Nanobody design against a fish CARD protein

The target was a protein containing a caspase recruitment domain (CARD), from the fish group Percomorphaceae. Its site was a largely helical surface that mixed charged and polar side chains with a few hydrophobic ones.

Target sequence: MDTNLYTGSKHFVDKHRVQLIQRVSNVAPILDDLLGNDVISQESYHSIMALPTSQDKMRTLYSHLNTERCNDIFYKILLKNEKHLIDEFSAK

Starting nanobody: QVQLVESGGGLVQAGGSLRLSCAASRRISDDYAMAWFRQAPGKEREFVAKIDLYLDFPTYGDSVKGRFTISRDNAEYLVYLQMDSLKPEDTAVYYCAAMRASTYRENIRGIDYWGQGTQVTVSS

Computed backbone of the complex, before any changes:
Amino acid sequence: MDTNLYTGSKHFVDKHRVQLIQRVSNVAPILDDLLGNDVISQESYHSIMALPTSQDKMRTLYSHLNTERCNDIFYKILLKNEKHLIDEFSAK
Amino acid sequence: QVQLVESGGGLVQAGGSLRLSCAASRRISDDYAMAWFRQAPGKEREFVAKIDLYLDFPTYGDSVKGRFTISRDNAEYLVYLQMDSLKPEDTAVYYCAAMRASTYRENIRGIDYWGQGTQVTVSS
């Protein structure tokens, strides 16, 4: 049942968007990797880092995920930095 | 310490192709990226291409996008730069580099290892 939702047309990071926004508190290492891979510009990096809450940071970084390729990169970065969260969401 | 050795440079006519190789003296951790930079006479060192070793994801400088391809060997000790549709303005010394994958591509001071460089000359 749950595996059908996971293998459907919706990417993992879109399926769990709300929970990822709420649960990822340490956004800085994620932004570092996104900058290093040119997913976000240096200007965007600094403007996101200046936002007051992790939720605002995460919400705003989602606006830069415009392609399936960006979603794949973001997923791999989450596996690197938030494995416990990815494992939790995958078990549900 | 990691030593990086470039090879494959040379003289080629405009419109031609070259393939550069970079060999690392030992395995590089997958939290690193391998990159190519170039420096033309009288100019600053310029970012060419980078490949994140964990993500296996390439990024390119604007002036080479669509013409150059960075790739790596299964052994992870060897990185290539395939250069197609070469132009005289591509003439430069090309340097292999290694840095943390999160290092911003224009942050030359954040590069951990540099190669000695290989000359590429593109004639009209």
């Amino acid at each position: 049942m749950d595996t059908n939702l996971y293998t459907g047309s919706k990417h993992f990071v879109d399926k769990h968007r709300v929970q990822l926004i709420q649960r990822v508190s340490n956004v800085a290492p994620i932004l570092d990797d996104l900058l290093g891979n040119d997913v976000i510009s240096q200007e965007s990096y600094h403007s996101i880092m200046a936002l007051p809450t992790s939720q605002d940071k995460m919400r705003t970084l989602y606006s830069h995920l415009n392609t399936e390729r960006c979603n794949d990169i973001f997923y791999k970065i989450l596996l690197k930095n938030e494995k416990h969260l990815i494992d939790e969401f995958s078990a549900k | 310490q990691v030593q990086l050795v470039e090879s494959g440079g040379g003289l080629v006519q405009a419109g031609g192709s070259l393939r550069l190789s970079c060999a690392a003296s030992r395995r590089i951790s997958d939290d690193y990226a391998m990159a190519w930079f170039r420096q033309a006479p009288g100019k600053e060192r310029e970012f060419v291409a980078k490949i994140d070793l964990y993500l296996d994801f390439p990024t390119y400088g604007d002036s080479v996008k669509g013409r150059f391809t960075i790739s790596r060997d299964n052994a992870e000790y060897l990185v290539y730069l395939q250069m197609d549709s070469l132009k005289p303005e591509d003439t430069a010394v090309y340097y292999c580099a290694a840095m943390r994958a999160s290092t911003y591509r224009e942050n030359i001071r954040g590069i951990d290892y540099w190669g000695q460089g290989t000359q590429v000359t593109v004639s009209s």

Numbering runs sequentially along each chain and follows no antibody scheme. All structures and changes in binding were computed, not measured.

Initially, the nanobody's CDR2 loop lay against target Gly36, Asn37, Asp38, Arg69, Ile73, Lys76 and Lys80, while CDR3 met target Asp32, Leu35, Asp38 and Gln42. Every replacement was in the nanobody, and each mutant was built on and compared with the best design so far, called the reference.

1. Tyr54 to Leu with Arg109 to Ser was predicted to impair binding. In CDR2, Tyr54 had rested against target Lys76 and Lys80, whereas Arg109 in CDR3 had no stable contact. The mutant could not be placed reliably on the target, so the cause stayed uncertain, and the starting design remained the reference.

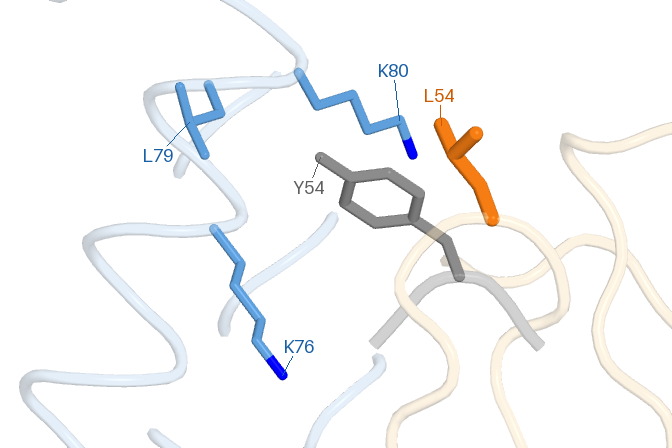
Tyr54 to Leu, with the old side chain gray, the new one orange, and target Lys76, Leu79 and Lys80 blue. Here and below, any dashes link polar atoms that lie close in one sampled model; some don't hold up in repeat predictions, and the text doesn't count them.

2. Tyr54 to Ala, Phe57 to Val and Glu106 to Gly together came out ahead in the prediction. Ala54 only grazed target Lys80, and Val57 kept the phenylalanine's contacts with target Asn37 and Ile73 but not Arg69. Position 106 had no steady partner before or after. The nanobody shifted and lost some packing elsewhere, so the contacts did not explain the gain, though smaller CDR2 side chains may have eased the fit. All three replacements were kept.

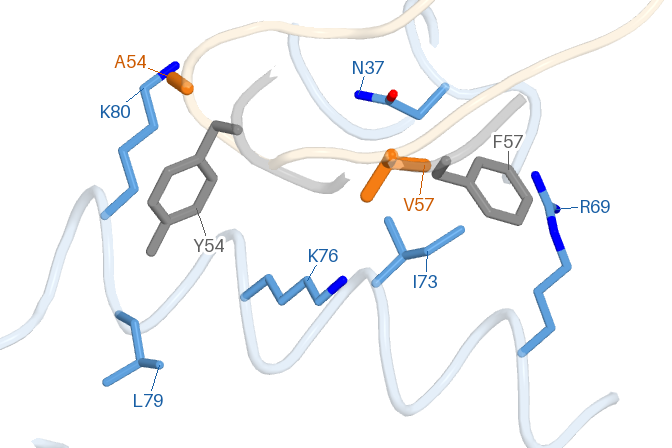
Phe57 to Val and Tyr54 to Ala, near target Asn37, Arg69, Ile73 and Lys80.

3. With Leu55 to Phe, Val57 to Lys and Thr59 to Ser, predicted binding was far weaker. Leu55 had nestled against target Lys76, Ile77 and Lys80, and Thr59 against target Asn37 and Asp38. No dependable pose emerged, but a lysine at 57 plausibly suited neither the target's hydrophobic Ile73 nor its positive Arg69. The reference stood.

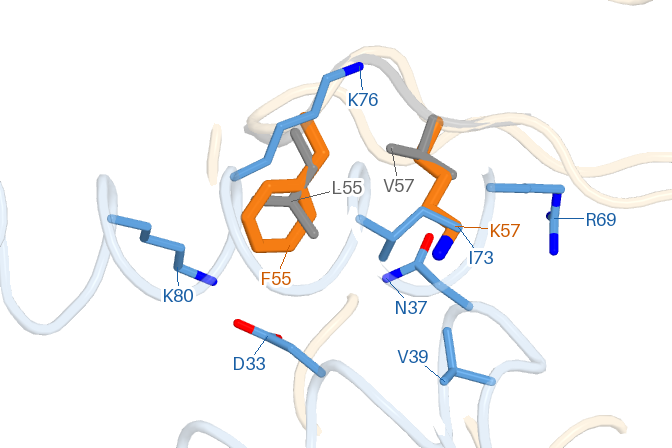
Leu55 to Phe and Val57 to Lys, overlaid on the reference pose near target Arg69, Ile73 and Lys76.

4. Leu55 to Ile with Tyr104 to His was predicted to improve binding. Ile55 held on to target Lys76 and Ile77, and in CDR3, His104 reached target Leu35, whereas the tyrosine had by then lost steady contact. As the pose moved, nanobody Asp52 and Ser102 regained packing against target Asn37 and Asp32 respectively, and nanobody Arg105 formed a salt bridge to target Asp38. Better seating of both loops may explain the gain. Both replacements entered the reference.

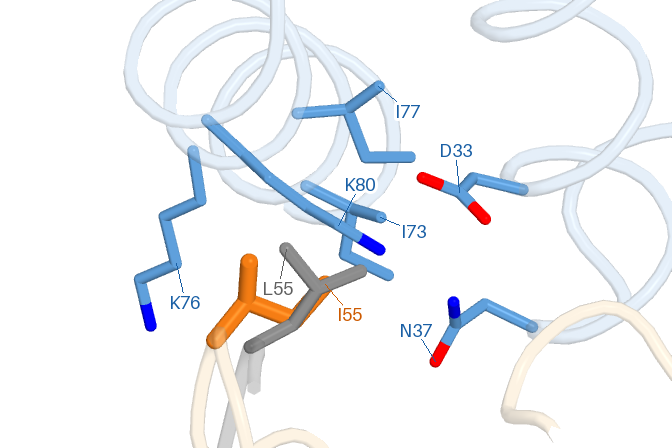
Leu55 to Ile, beside target Lys76, Ile77 and Lys80.

5. The mutant with Asp52 to Leu, Val57 to Tyr and His104 to Ile underperformed badly in silico and was dropped. Its placement was unclear. Leucine could not supply the side-chain hydrogen bond from Asp52 to target Asn37, tyrosine may have crowded target Ile73, and the histidine that had met target Leu35 was gone.

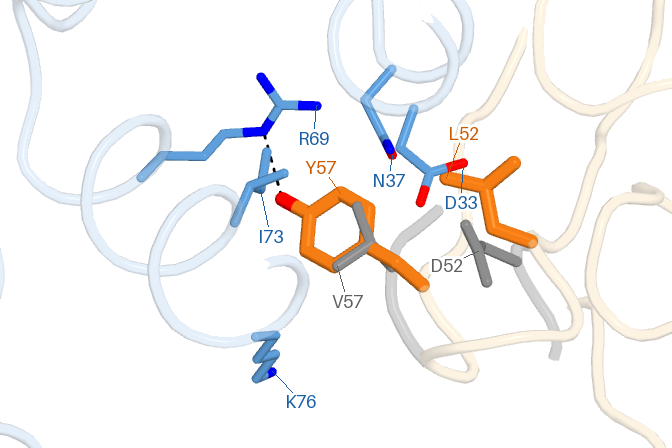
Val57 to Tyr and Asp52 to Leu, near target Asp33, Asn37 and Ile73.

6. Pro58 to Thr with Ala101 to Gly was predicted to boost binding. Position 58 kept its hydrogen bond to target Arg69, made through the backbone. Ala101 had brushed target Gly36, while Gly101 also lightly touched target Asp33 and Asn37, and nanobody Val57 regained contact with that asparagine. Both replacements allow more backbone freedom, which perhaps let the loops settle. This mutant became the reference.

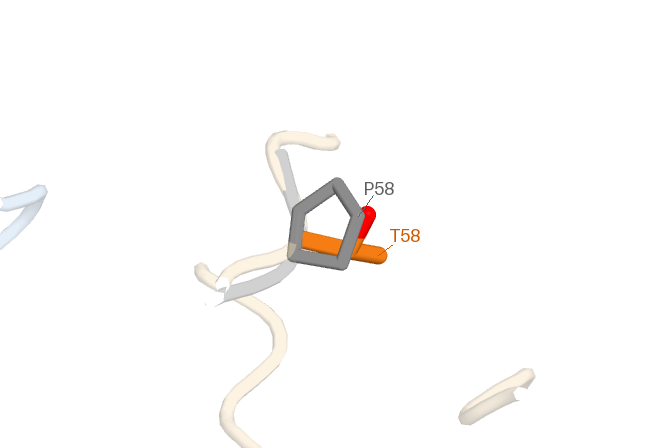
Pro58 to Thr, with no target residue near enough to be drawn.

7. Ile55 to Glu with Arg105 to Glu came out far behind in the prediction, and neither was kept. There was no trustworthy pose to inspect. Reversing the charge at 105 probably turned attraction to target Asp38 into repulsion. Glu55 might seem a match for target Lys76 and Lys80, but isoleucine had likely used their hydrocarbon stems, along with target Ile77, as a greasy surface.

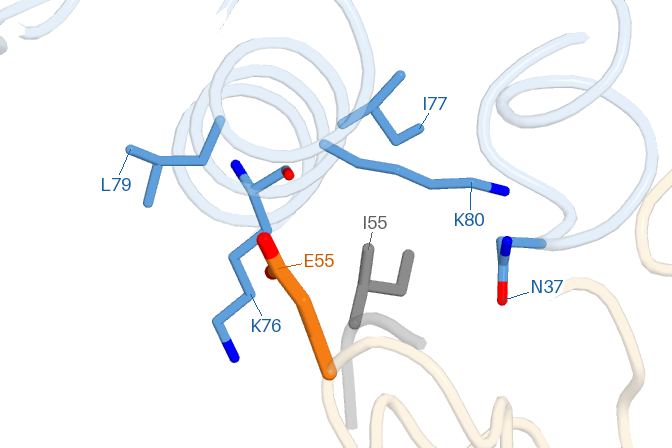
Ile55 to Glu, overlaid on the reference pose beside target Lys76, Ile77 and Lys80.

8. Ile55 to Thr with Ser102 to Tyr was predicted to diminish binding sharply, leaving the reference unchanged. Threonine is branched like isoleucine but offers less nonpolar surface to target Ile77 and its flanking lysines. Tyrosine added bulk where Ser102 had met target Asp32. Either could have hurt, and the complex was too uncertain to tell.

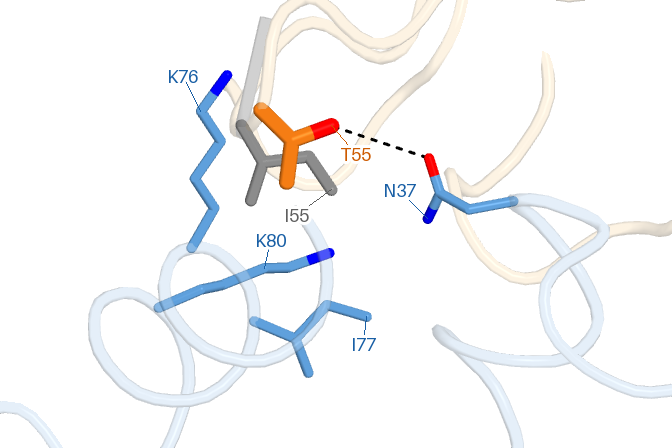
Ile55 to Thr, near target Asn37, Lys76, Ile77 and Lys80.

9. After Ala54 to Pro and Asp56 to Asn, predicted binding was much weaker, and the pair was discarded. In the reference, Ala54 leaned on target Lys80 and Asp56 skimmed target Lys76. No clear binding position was found. Proline may have distorted CDR2, while asparagine removed a negative charge near those lysines.

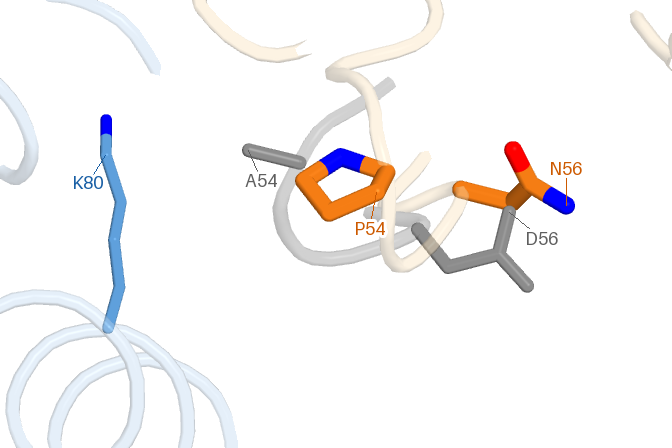
Ala54 to Pro and Asp56 to Asn, overlaid on the reference pose by target Lys80.

10. Lys50 to Leu, Val57 to Asn and Thr59 to Glu together underperformed by a wide margin in silico and were set aside. The pose was unresolved, but each was a plausible liability. Leucine lacked the amine with which Lys50 had hydrogen-bonded to the backbone of target Gly36, asparagine brought polarity to target Ile73, and glutamate put a like charge near target Asp38.

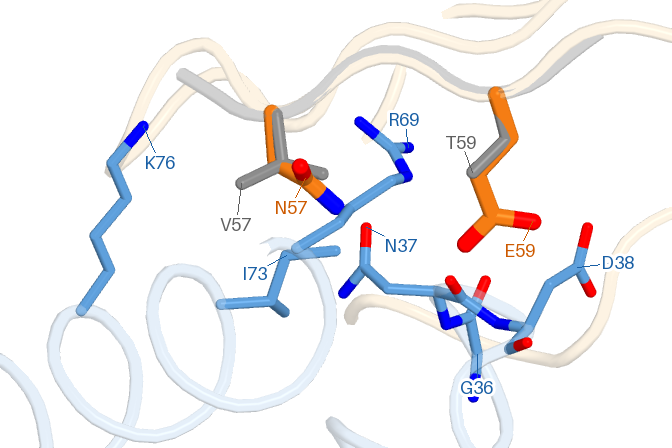
Val57 to Asn and Thr59 to Glu, overlaid on the reference pose near target Asn37, Asp38 and Ile73.

11. Val57 to Ile with Arg105 to Lys was predicted to impair binding severely, so the reference held. Ile57 still touched target Asn37 and Ile73, and Lys105 still formed a salt bridge with target Asp38. The contacts therefore did not explain the loss. An extra carbon at 57, or the absence of arginine's broad guanidinium group, may have mattered.

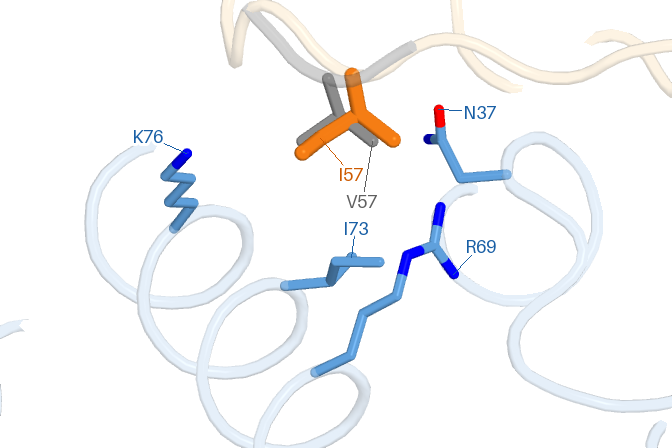
Val57 to Ile, among target Asn37, Arg69, Ile73 and Lys76.

12. Asp52 to Asn, Val57 to Met and Thr59 to Trp came out a long way behind in the prediction and were not retained. Asn52 should have relieved the like-charge pairing of Asp52 with target Asp33, yet the mutant had no credible pose. Any relief may have been outweighed by a changed hydrogen bond to target Asn37, or by two larger side chains crowding that residue.

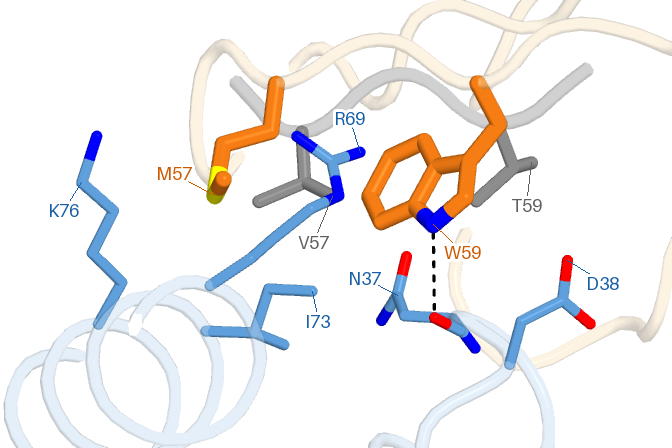
Thr59 to Trp and Val57 to Met, near target Asn37, Asp38 and Ile73.

13. For Ser102 to Tyr with Arg105 to Asn, predicted binding was far weaker, and the reference stayed. Tyr102 preserved the contact with target Asp32, but Asn105 offered target Asp38 a neutral hydrogen bond in place of the salt bridge. Nanobody His104 also lost its packing and hydrogen bond with target Gln42, suggesting a wider disturbance of CDR3.

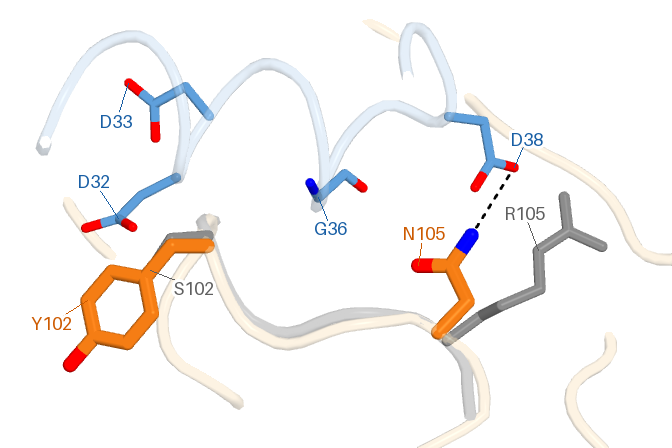
Ser102 to Tyr and Arg105 to Asn, near target Asp32 and Asp38.

14. Thr58 to Val, Thr103 to Ala and Arg105 to Tyr were predicted to diminish binding greatly, and none was carried forward. Position 58 retained its backbone bond to target Arg69, and 103 still grazed target Gly36. Nanobody Tyr105 and His104 both hydrogen-bonded to target Asp38. That apparently did not offset losing the salt bridge, the hold of His104 on target Gln42, and the packing of nanobody Thr59 against target Asn37.

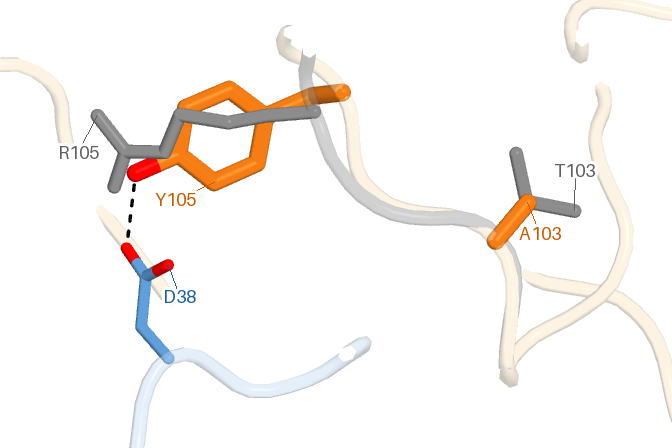
Arg105 to Tyr and Thr103 to Ala, with target Asp38.

15. Asp52 to Pro with Gly101 to Ser underperformed heavily in silico and was left behind. Proline could not reproduce the aspartate's hydrogen bond to target Asn37, and serine added a side chain where glycine had approached target Asp33, Gly36 and Asn37. Without a reliable model of the complex, both explanations remained tentative.

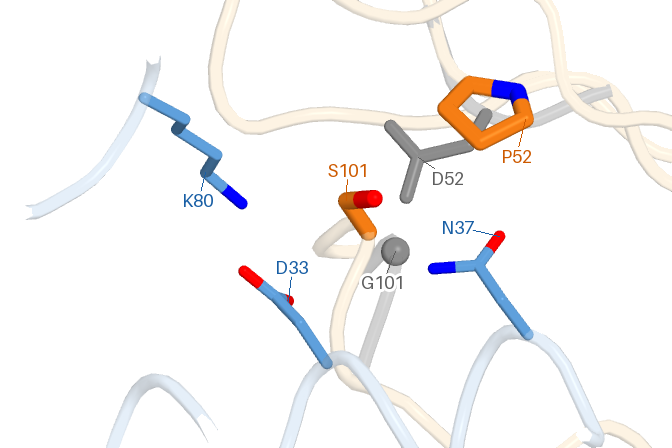
Gly101 to Ser and Asp52 to Pro, near target Asp33, Asn37 and Lys80.

16. Ile55 to Phe with Ser102 to Thr came out far behind the reference in the prediction and was not adopted. Both positions kept their partners and also reached target Asp33, and Phe55 added a backbone hydrogen bond to target Lys76. These extra contacts gave no clear reason for the decline, although covering the charged Asp33 may have carried a cost.

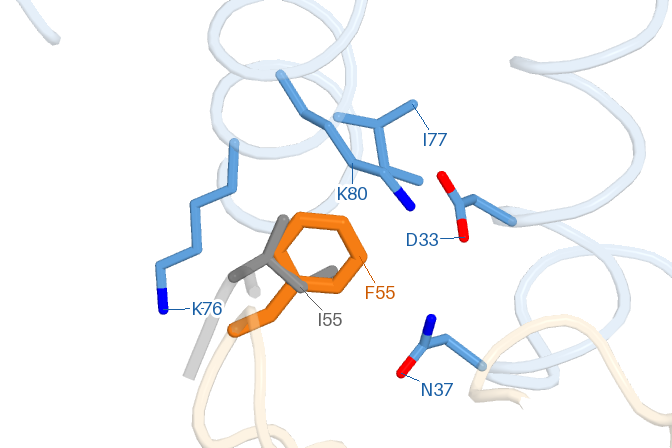
Ile55 to Phe, beside target Asp33, Lys76, Ile77 and Lys80.

The best design was mutant 6, which carried Tyr54 to Ala, Leu55 to Ile, Phe57 to Val, Pro58 to Thr, Ala101 to Gly, Tyr104 to His and Glu106 to Gly. Its predicted binding was far stronger than that of the starting nanobody, with moderate confidence in the modelled interface.

Final nanobody: QVQLVESGGGLVQAGGSLRLSCAASRRISDDYAMAWFRQAPGKEREFVAKIDLAIDVTTYGDSVKGRFTISRDNAEYLVYLQMDSLKPEDTAVYYCAAMRGSTHRGNIRGIDYWGQGTQVTVSS

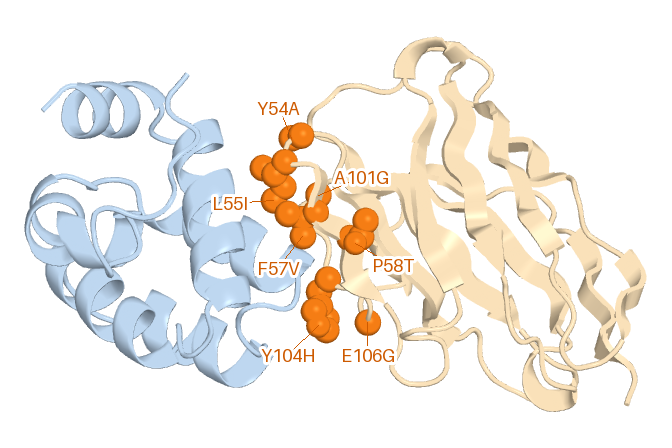
The final complex, with the target pale blue, the nanobody pale orange, and side chains that differ from the start as orange spheres.

Because replacements always came in groups, the preferences of single positions were inferred. In CDR2, the predictions favored compact nonpolar side chains: Ala54 against target Lys80, Ile55 against target Lys76, Ile77 and Lys80, and Val57 against target Asn37 and Ile73. Around these they favored polar anchors, with nanobody Lys50 bonded to the backbone of target Gly36, Asp52 to target Asn37, the backbone at 58 to target Arg69, and Thr59 resting on target Asn37 and Asp38.

In CDR3, the predictions favored small residues at 101 and 102, histidine at 104 against target Leu35 and Gln42, and arginine at 105 paired with target Asp38. They disfavored every mutant that replaced nanobody Asp52 or Arg105, enlarged Ser102, or introduced an aromatic, polar or charged side chain at 55 or 57, even when it added contacts.